# Fitting a nanobody to an Imm1 family immunity protein

A binding site built largely from strands and loops poses a chemical problem: greasy side chains, charged groups and bare backbone lie close together, and a binder must cover the first without stranding the others away from water. Here the target is an Imm1 family immunity protein from the Burkholderia cepacia complex, and the binder is a nanobody. All structures and binding effects below are computed; none has been measured.

Target sequence: MNGKDCTSVVFSTDGETVFSARGGDDNRYVAFLAIATDDTFFTLIDPDKPDGECVDLVVGEQRGSYSMRQCVARATVIQAALHFCQFGKPDPSLNWQEG

Starting nanobody: QVQLQESGGGLVQAGDSLRLSCAASGRSIKNYGMGWFRQAPGKEREFVAASFVGIFYADSVKGRFTISRNNAKNTVYLQMNSLKPEDTAVYYCVALRPLDFLSITNESKYDYWGQGTQVTVSS

The two are predicted to dock like this:
């Protein structure tokens, strides 16, 4: 999984479902899971972070503004990625927001 | 299967503000990257702003334009402040499927386009 030298990871199950994580600045990652067949996606969130606070991150050479709730730790991303690789689904023990 | 309809364009003077709206139908926009491109006369279309996982702006509009969305109303907005004659263009509402946000500024990745609304900023 990503360290500071890698800004993104993408896993796909036969091109229908994708897990993607980006970031790495100060243990801040943005991750989501997308399902192509019904155009649905889930964003990994940290529910302990305040709603409405934002941080600027450079993701894939694009600077964007992200909610602090969308910024999760590397360990959380790794857990989500491992579950996705095994089951192709969001890890139910983690917090996801549709949209 | 997502239909997009822009409104709110018009003729304004430099320094004025305008708010563009984009009403979506067919599907909920909550799972789509939503954005705006613009095309000035004789120029290529260019990225303006997008809201997907994060919020993104072209350097030329950052600090002046604000993208927002209301998923309950299935609508996306572009608030344009401190307008300049260089902002004169047809503005297009666009939608991106959630499979890949690596190319948020690449117009060829957007599957759904509105018809466009004219914004003219006179000096």
């Amino acid at each position: 999984m990503n360290g500071k030298d890698c800004t993104s990871v993408v896993f796909s199950t036969d091109g229908e479902t994708v897990f993607s994580a980006r970031g790495g600045d100060d243990n801040r990652y943005v991750a989501f899971l997308a399902i192509a067949t019904d155009d649905t996606f889930f964003t990994l969130i940290d529910p302990d972070k305040p709603d409405g606070e934002c941080v600027d991150l450079v993701v894939g050479e694009q600077r964007g503004s992200y909610s602090m709730r969308q910024c999760v730790a590397r360990a959380t991303v790794i857990q989500a990625a491992l579950h996705f690789c095994q089951f192709g689904k969001p890890d139910p023990s983690l917090n996801w927001q549709e949209g | 299967q997502v239909q997009l309809q822009e409104s709110g364009g018009g003729l304004v003077q430099a320094g004025d503000s305008l708010r563009l709206s984009c009403a979506a139908s067919g599907r909920s926009i909550k799972n789509y990257g939503m954005g705006w491109f613009r095309q000035a006369p004789g120029k290529e279309r260019e990225f303006v702003a997008a809201s997907f996982v994060g919020i993104f702006y072209a350097d030329s509009v950052k600090g002046r334009f604000t993208i927002s969305r209301n998923n309950a109303k299935n609508t996306v907005y572009l608030q344009m402040n401190s307008l300049k004659p260089e902002d004169t263009a047809v503005y297009y509402c666009v939608a991106l499927r959630p499979l890949d946000f690596l190319s948020i500024t690449n117009e060829s990745k957007y599957d759904y386009w509105g018809q466009g609304t004219q914004v003219t900023v006179s000096s």

Numbering is sequential along each chain rather than by an antibody scheme, and residues are the nanobody's unless assigned to the target. Each mutant is made from and compared with the template, the best design so far.

## The CDR1 and CDR3 contacts

What does phenylalanine in place of Arg27, in CDR1, do? Predicted binding is about the same, so the template stands. Arginine's hydrogen bond to the backbone of target Asp38 disappears, as does the bond from Asn31 to target Glu98, and the ring finds no steady partner. These polar links appear dispensable.

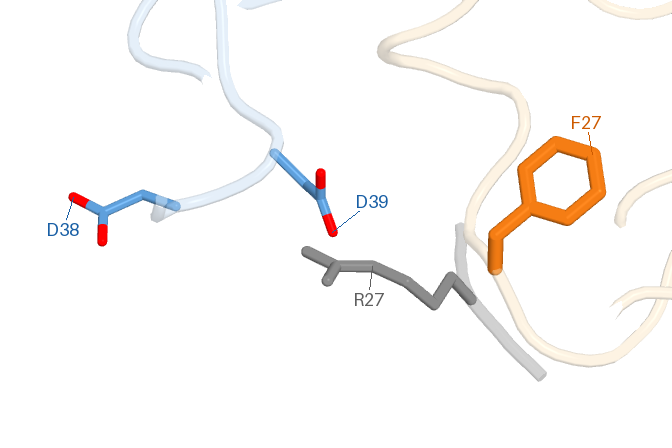
Phenylalanine in place of Arg27 near target Asp38 and Asp39, with the old side chain gray, the new one orange and target residues blue. Dashes in these pictures mark polar contacts in a single prediction; a bond that most other predictions lack is treated as absent in the text.

How does glutamine in place of Ser103, in CDR3, fare? This mutant is predicted to bind about as well as the template and is set aside. Both residues only graze target Gln62, so the extra length adds no evident contact.

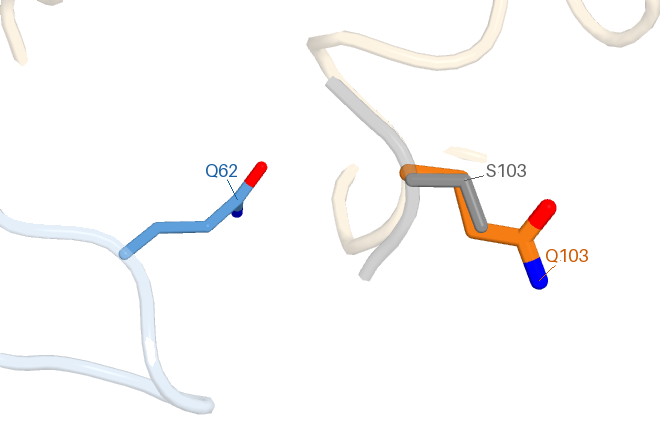
Glutamine in place of Ser103, with target Gln62.

What follows from isoleucine in place of Asn31 together with methionine in place of Phe101? The mutant is predicted to bind better and becomes the template. Ile31 stays against target Asp39 and Thr40 and reaches Ala36, giving up asparagine's contact with Phe41 and hydrogen bond to Glu98. Where Phe101 met only target Phe32, Met101 also lies against Ser20, Ala21, Arg22, Val30 and Ala31. A flexible, nonpolar chain may follow this strand surface more closely than a rigid ring, though the two mutations cannot be credited separately.

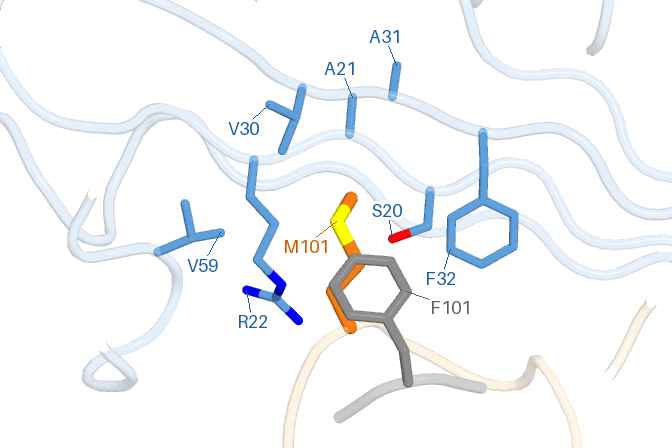
Methionine in place of Phe101, with target Ser20, Arg22, Val30 and Phe32.

What about aspartate in place of Leu102, next door? The prediction is essentially unchanged, and leucine stays. Leucine rests on target Arg22 and Gly60; aspartate leaves Gly60 and forms a salt bridge with Arg22. Asp100 loses its own bridge to that arginine, so one charge pair probably just replaces another.

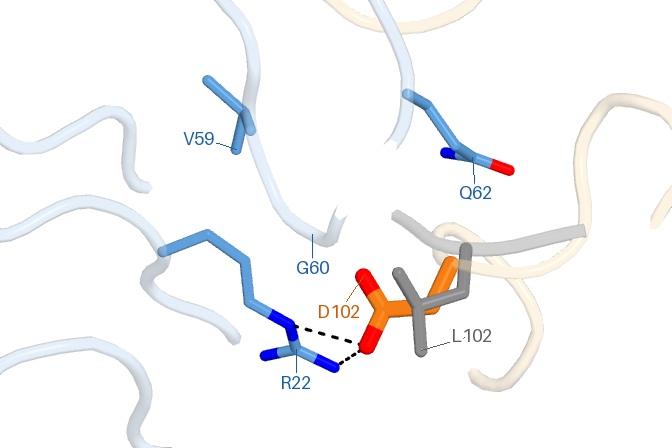
Aspartate in place of Leu102, with target Arg22 and Gly60.

How do lysine in place of Arg27 and glutamine in place of Leu102 compare with the template? They are predicted to bind neither better nor worse, and neither is kept. In this template, Arg27 bonds to the backbone of target Ala36 and pairs with Asp39; lysine pairs with target Glu16 instead. Gln102 still lies on target Arg22 but leaves Gly60. Both positions seem tolerant of different chemistries.

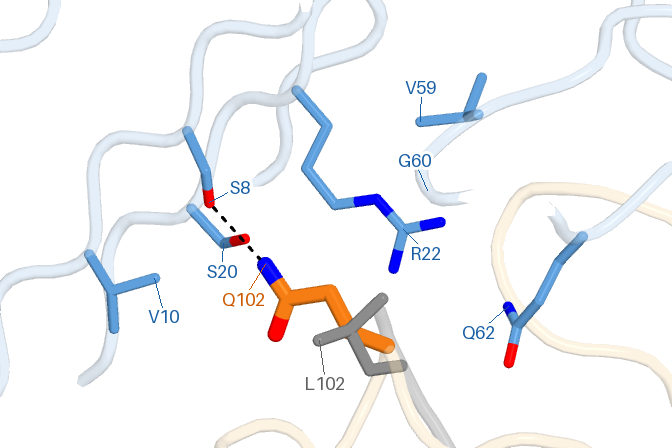
Glutamine in place of Leu102, with target Arg22, Val59 and Gly60.

What happens with histidine in place of Ile104, further along CDR3? The mutant is predicted to bind worse and is dropped. Histidine still touches target Gln62, but isoleucine's backbone hydrogen bond to it is gone, along with the salt bridge from Asp100 to target Arg22. The branched side chain may help hold the loop in position for these bonds.

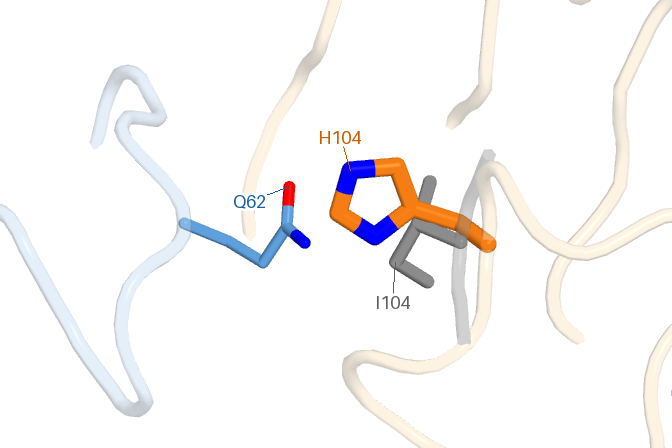
Histidine in place of Ile104, with target Gln62.

## CDR2 and the strand around target Ser65

What is the effect of isoleucine in place of Val53 with histidine in place of Ile55? Together they are predicted to bind worse, leaving the template as it is. Like valine, Ile53 sits against target Val30, Phe32, Phe41 and Tyr66 and bonds through its backbone to Gln70. His55 keeps the backbone pairing with target Ser65. These unchanged contacts do not explain the result, although Met101 slips off target Ser20 and Val30, hinting that the change reaches CDR3.

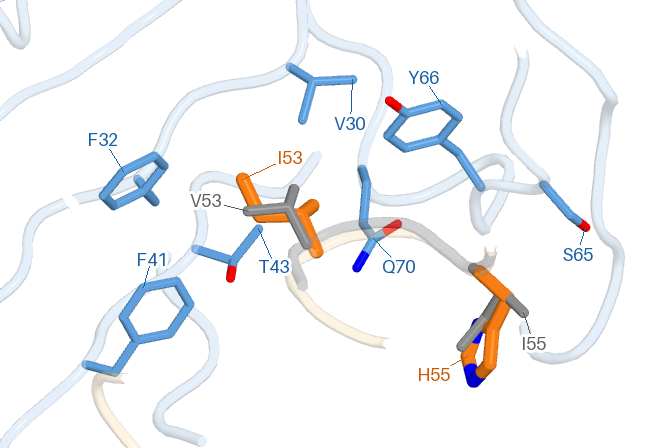
Isoleucine in place of Val53 and histidine in place of Ile55, with target Phe32, Phe41, Ser65 and Tyr66.

And arginine in place of Gly54, between those positions? This mutant is predicted to bind far worse and is discarded. Glycine only brushes target Ser65 and Tyr66, whereas arginine presses on Gly64 and Tyr66 and bonds to the Ser65 backbone. Meanwhile Val53 loses its contact with target Tyr66. The new contacts probably come at the cost of crowding, or of a backbone shape that favors glycine.

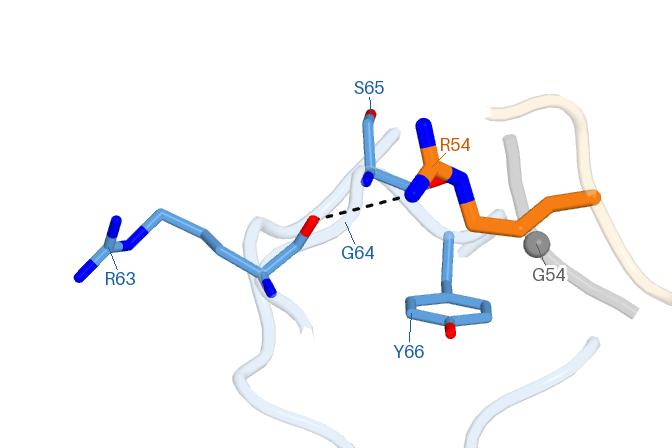
Arginine in place of Gly54, with target Gly64, Ser65 and Tyr66.

What comes of tyrosine in place of Phe56, paired with glutamate in place of Lys109 in CDR3? The pair is predicted to bind better, and both mutations enter the template. Tyrosine preserves the ring's contact with target Arg63 and Gly64, reaches Gln62 and adds a hydrogen bond to Tyr66. Thr105 also gains a backbone bond to target Gln62. Position 109 has no lasting target contact with either charge, which makes tyrosine the likelier cause, though it is not isolated here.

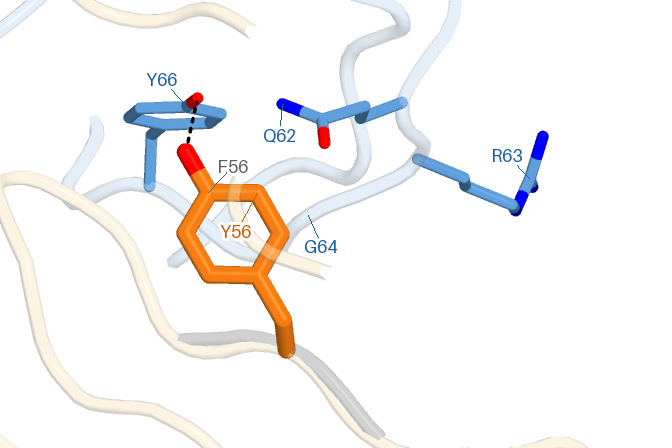
Tyrosine in place of Phe56, with target Gln62, Arg63, Gly64 and Tyr66.

## Backbone bonds and the aromatic surface

What does glycine in place of Ser103 do? The mutant is predicted to bind better and takes over as the template. By now Ser103 makes a backbone hydrogen bond to target Gln62, and glycine makes the same one, so the contacts offer no explanation. Glycine may let the loop adopt this shape with less strain, a freedom that neither serine nor glutamine provides.

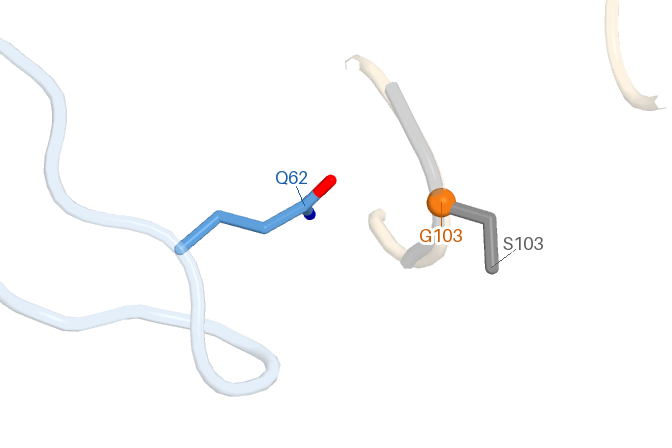
Glycine in place of Ser103, with target Gln62.

How does CDR3 respond to tryptophan in place of Arg97 and leucine in place of Gly103? The result is predicted to bind worse, and the template is retained. Arginine had no steady partner, while tryptophan lies on target Glu16 and Ala36 and bonds to the Gly15 backbone. However, Ile31 loses target Ala36 and Pro98 loses target Ala34. Leu103 keeps the backbone bond to target Gln62. Displacement by the large ring, loss of glycine's flexibility, or both could be responsible.

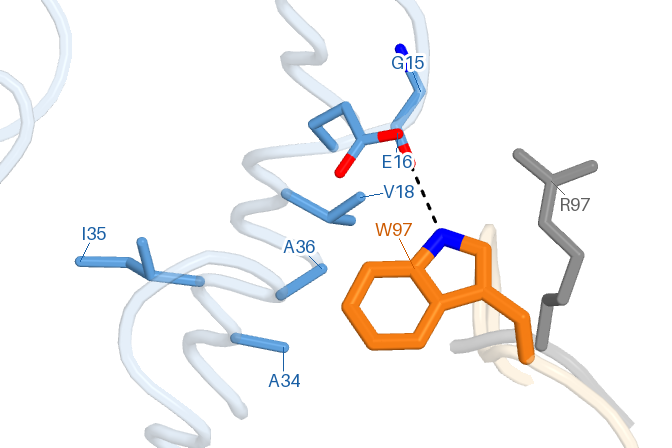
Tryptophan in place of Arg97, with target Gly15, Glu16 and Ala36.

What about serine in place of Ile55, in CDR2? With serine the nanobody is predicted to bind worse, so isoleucine remains. The backbone pairing with target Ser65 survives, and no lost contact accounts for the decline. Isoleucine's preference for an extended backbone may steady that pairing, which would also fit the earlier mutant containing histidine here.

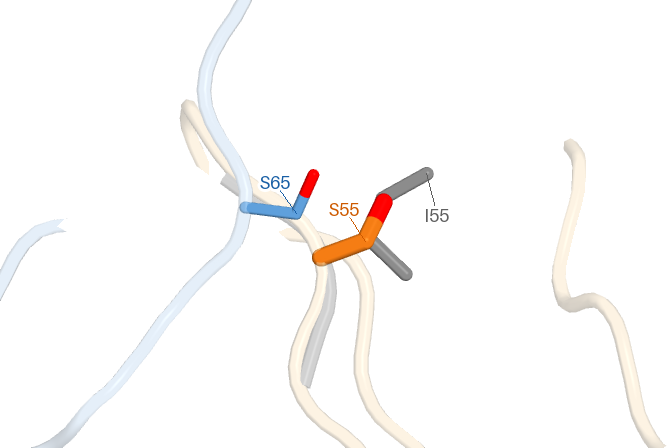
Serine in place of Ile55, with target Ser65.

How do methionine in place of Phe52 and glutamine in place of Tyr56 fare together? This mutant is predicted to bind far worse, and neither mutation is carried forward. Phe52 lay against target Phe32 and Phe41, but methionine makes no steady contact. Gln56 keeps the hydrogen bond to target Tyr66, yet trades Arg63 and Gly64 for Gln62. Asp100 also loses its hold on target Val10 and Ser20. Removing both flat rings plausibly unseats the interface, though their shares are unknown.

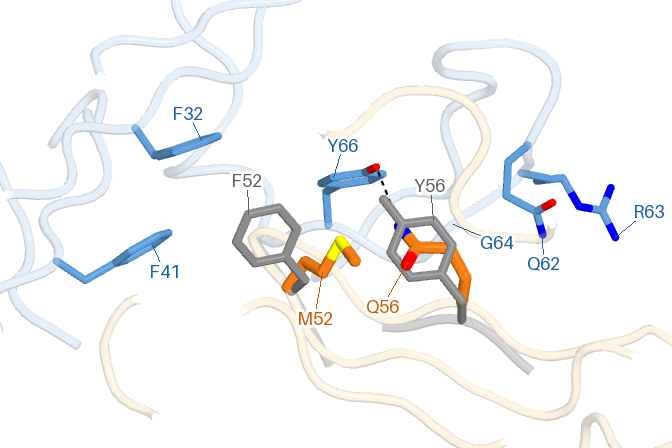
Methionine in place of Phe52 and glutamine in place of Tyr56, with target Phe32, Phe41, Arg63 and Tyr66.

## Flanking side chains in the three loops

What does threonine in place of Ser28, in CDR1, change? Predicted binding stays roughly level, and serine is kept. Both rest against target Asp39, and the added methyl group finds no new partner.

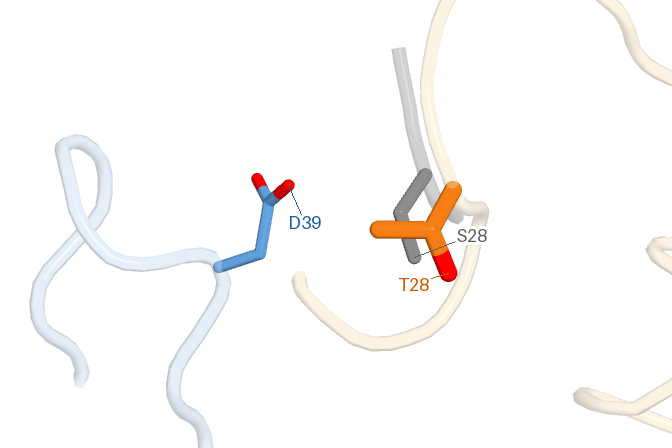
Threonine in place of Ser28, with target Asp39.

What happens with leucine in place of Tyr56? The mutant is predicted to bind worse than the template, which keeps its tyrosine. Leucine touches target Gln62 and Gly64 but loses Arg63 and cannot hydrogen-bond to Tyr66. Taken with the phenylalanine and glutamine mutants, this suggests that the position benefits from a ring and a polar tip together.

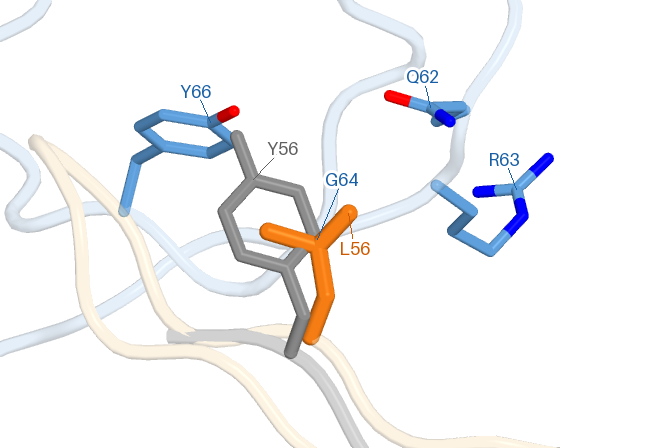
Leucine in place of Tyr56, with target Gln62, Arg63, Gly64 and Tyr66.

And glycine in place of Leu99, in CDR3? This mutant is predicted to bind worse and is not adopted. Leucine only skims target Val10, Val18 and Phe32. Glycine gains a backbone hydrogen bond to target Ser20, but Asp100 loses its bond to that serine and Gly103 loses its bond to target Gln62. Leucine may therefore matter mainly by shaping the loop.

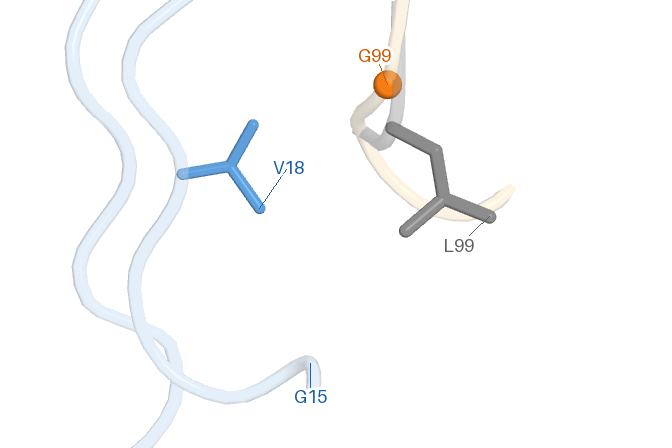
Glycine in place of Leu99, with target Gly15 and Val18.

## The whole interface

The best design carries Ile31, Tyr56, Met101, Gly103 and Glu109. It is predicted to bind far better than the starting nanobody, and its interface is modelled with confidence.

Final nanobody: QVQLQESGGGLVQAGDSLRLSCAASGRSIKIYGMGWFRQAPGKEREFVAASFVGIYYADSVKGRFTISRNNAKNTVYLQMNSLKPEDTAVYYCVALRPLDMLGITNESEYDYWGQGTQVTVSS

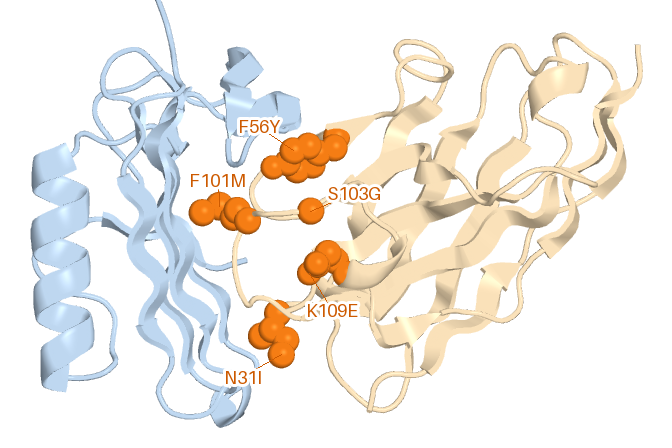
The final complex, with the target pale blue, the nanobody pale orange and side chains that differ from the start as orange spheres.

The predictions favor nonpolar cover for the surface around target Phe32: an aromatic ring at nanobody position 52, valine at 53, proline at 98 and flexible methionine at 101. Isoleucine at 31 suits the loop around target Asp39, although its benefit is seen only together with Met101. Along target Gln62 to Tyr66, they favor tyrosine at 56 and backbone hydrogen bonds, with isoleucine at 55 and 104 and glycine at 103. Asp100 supplies polar partners for target Ser20 and Arg22.

Positions 27, 28 and 102 accept the alternatives tried, with no predicted gain. The changes to avoid are bulk at 54, loss of the rings at 52 and 56, and removal of the aliphatic side chains at 55, 99 and 104. In these models, a new contact is worth little if it displaces a neighbor's.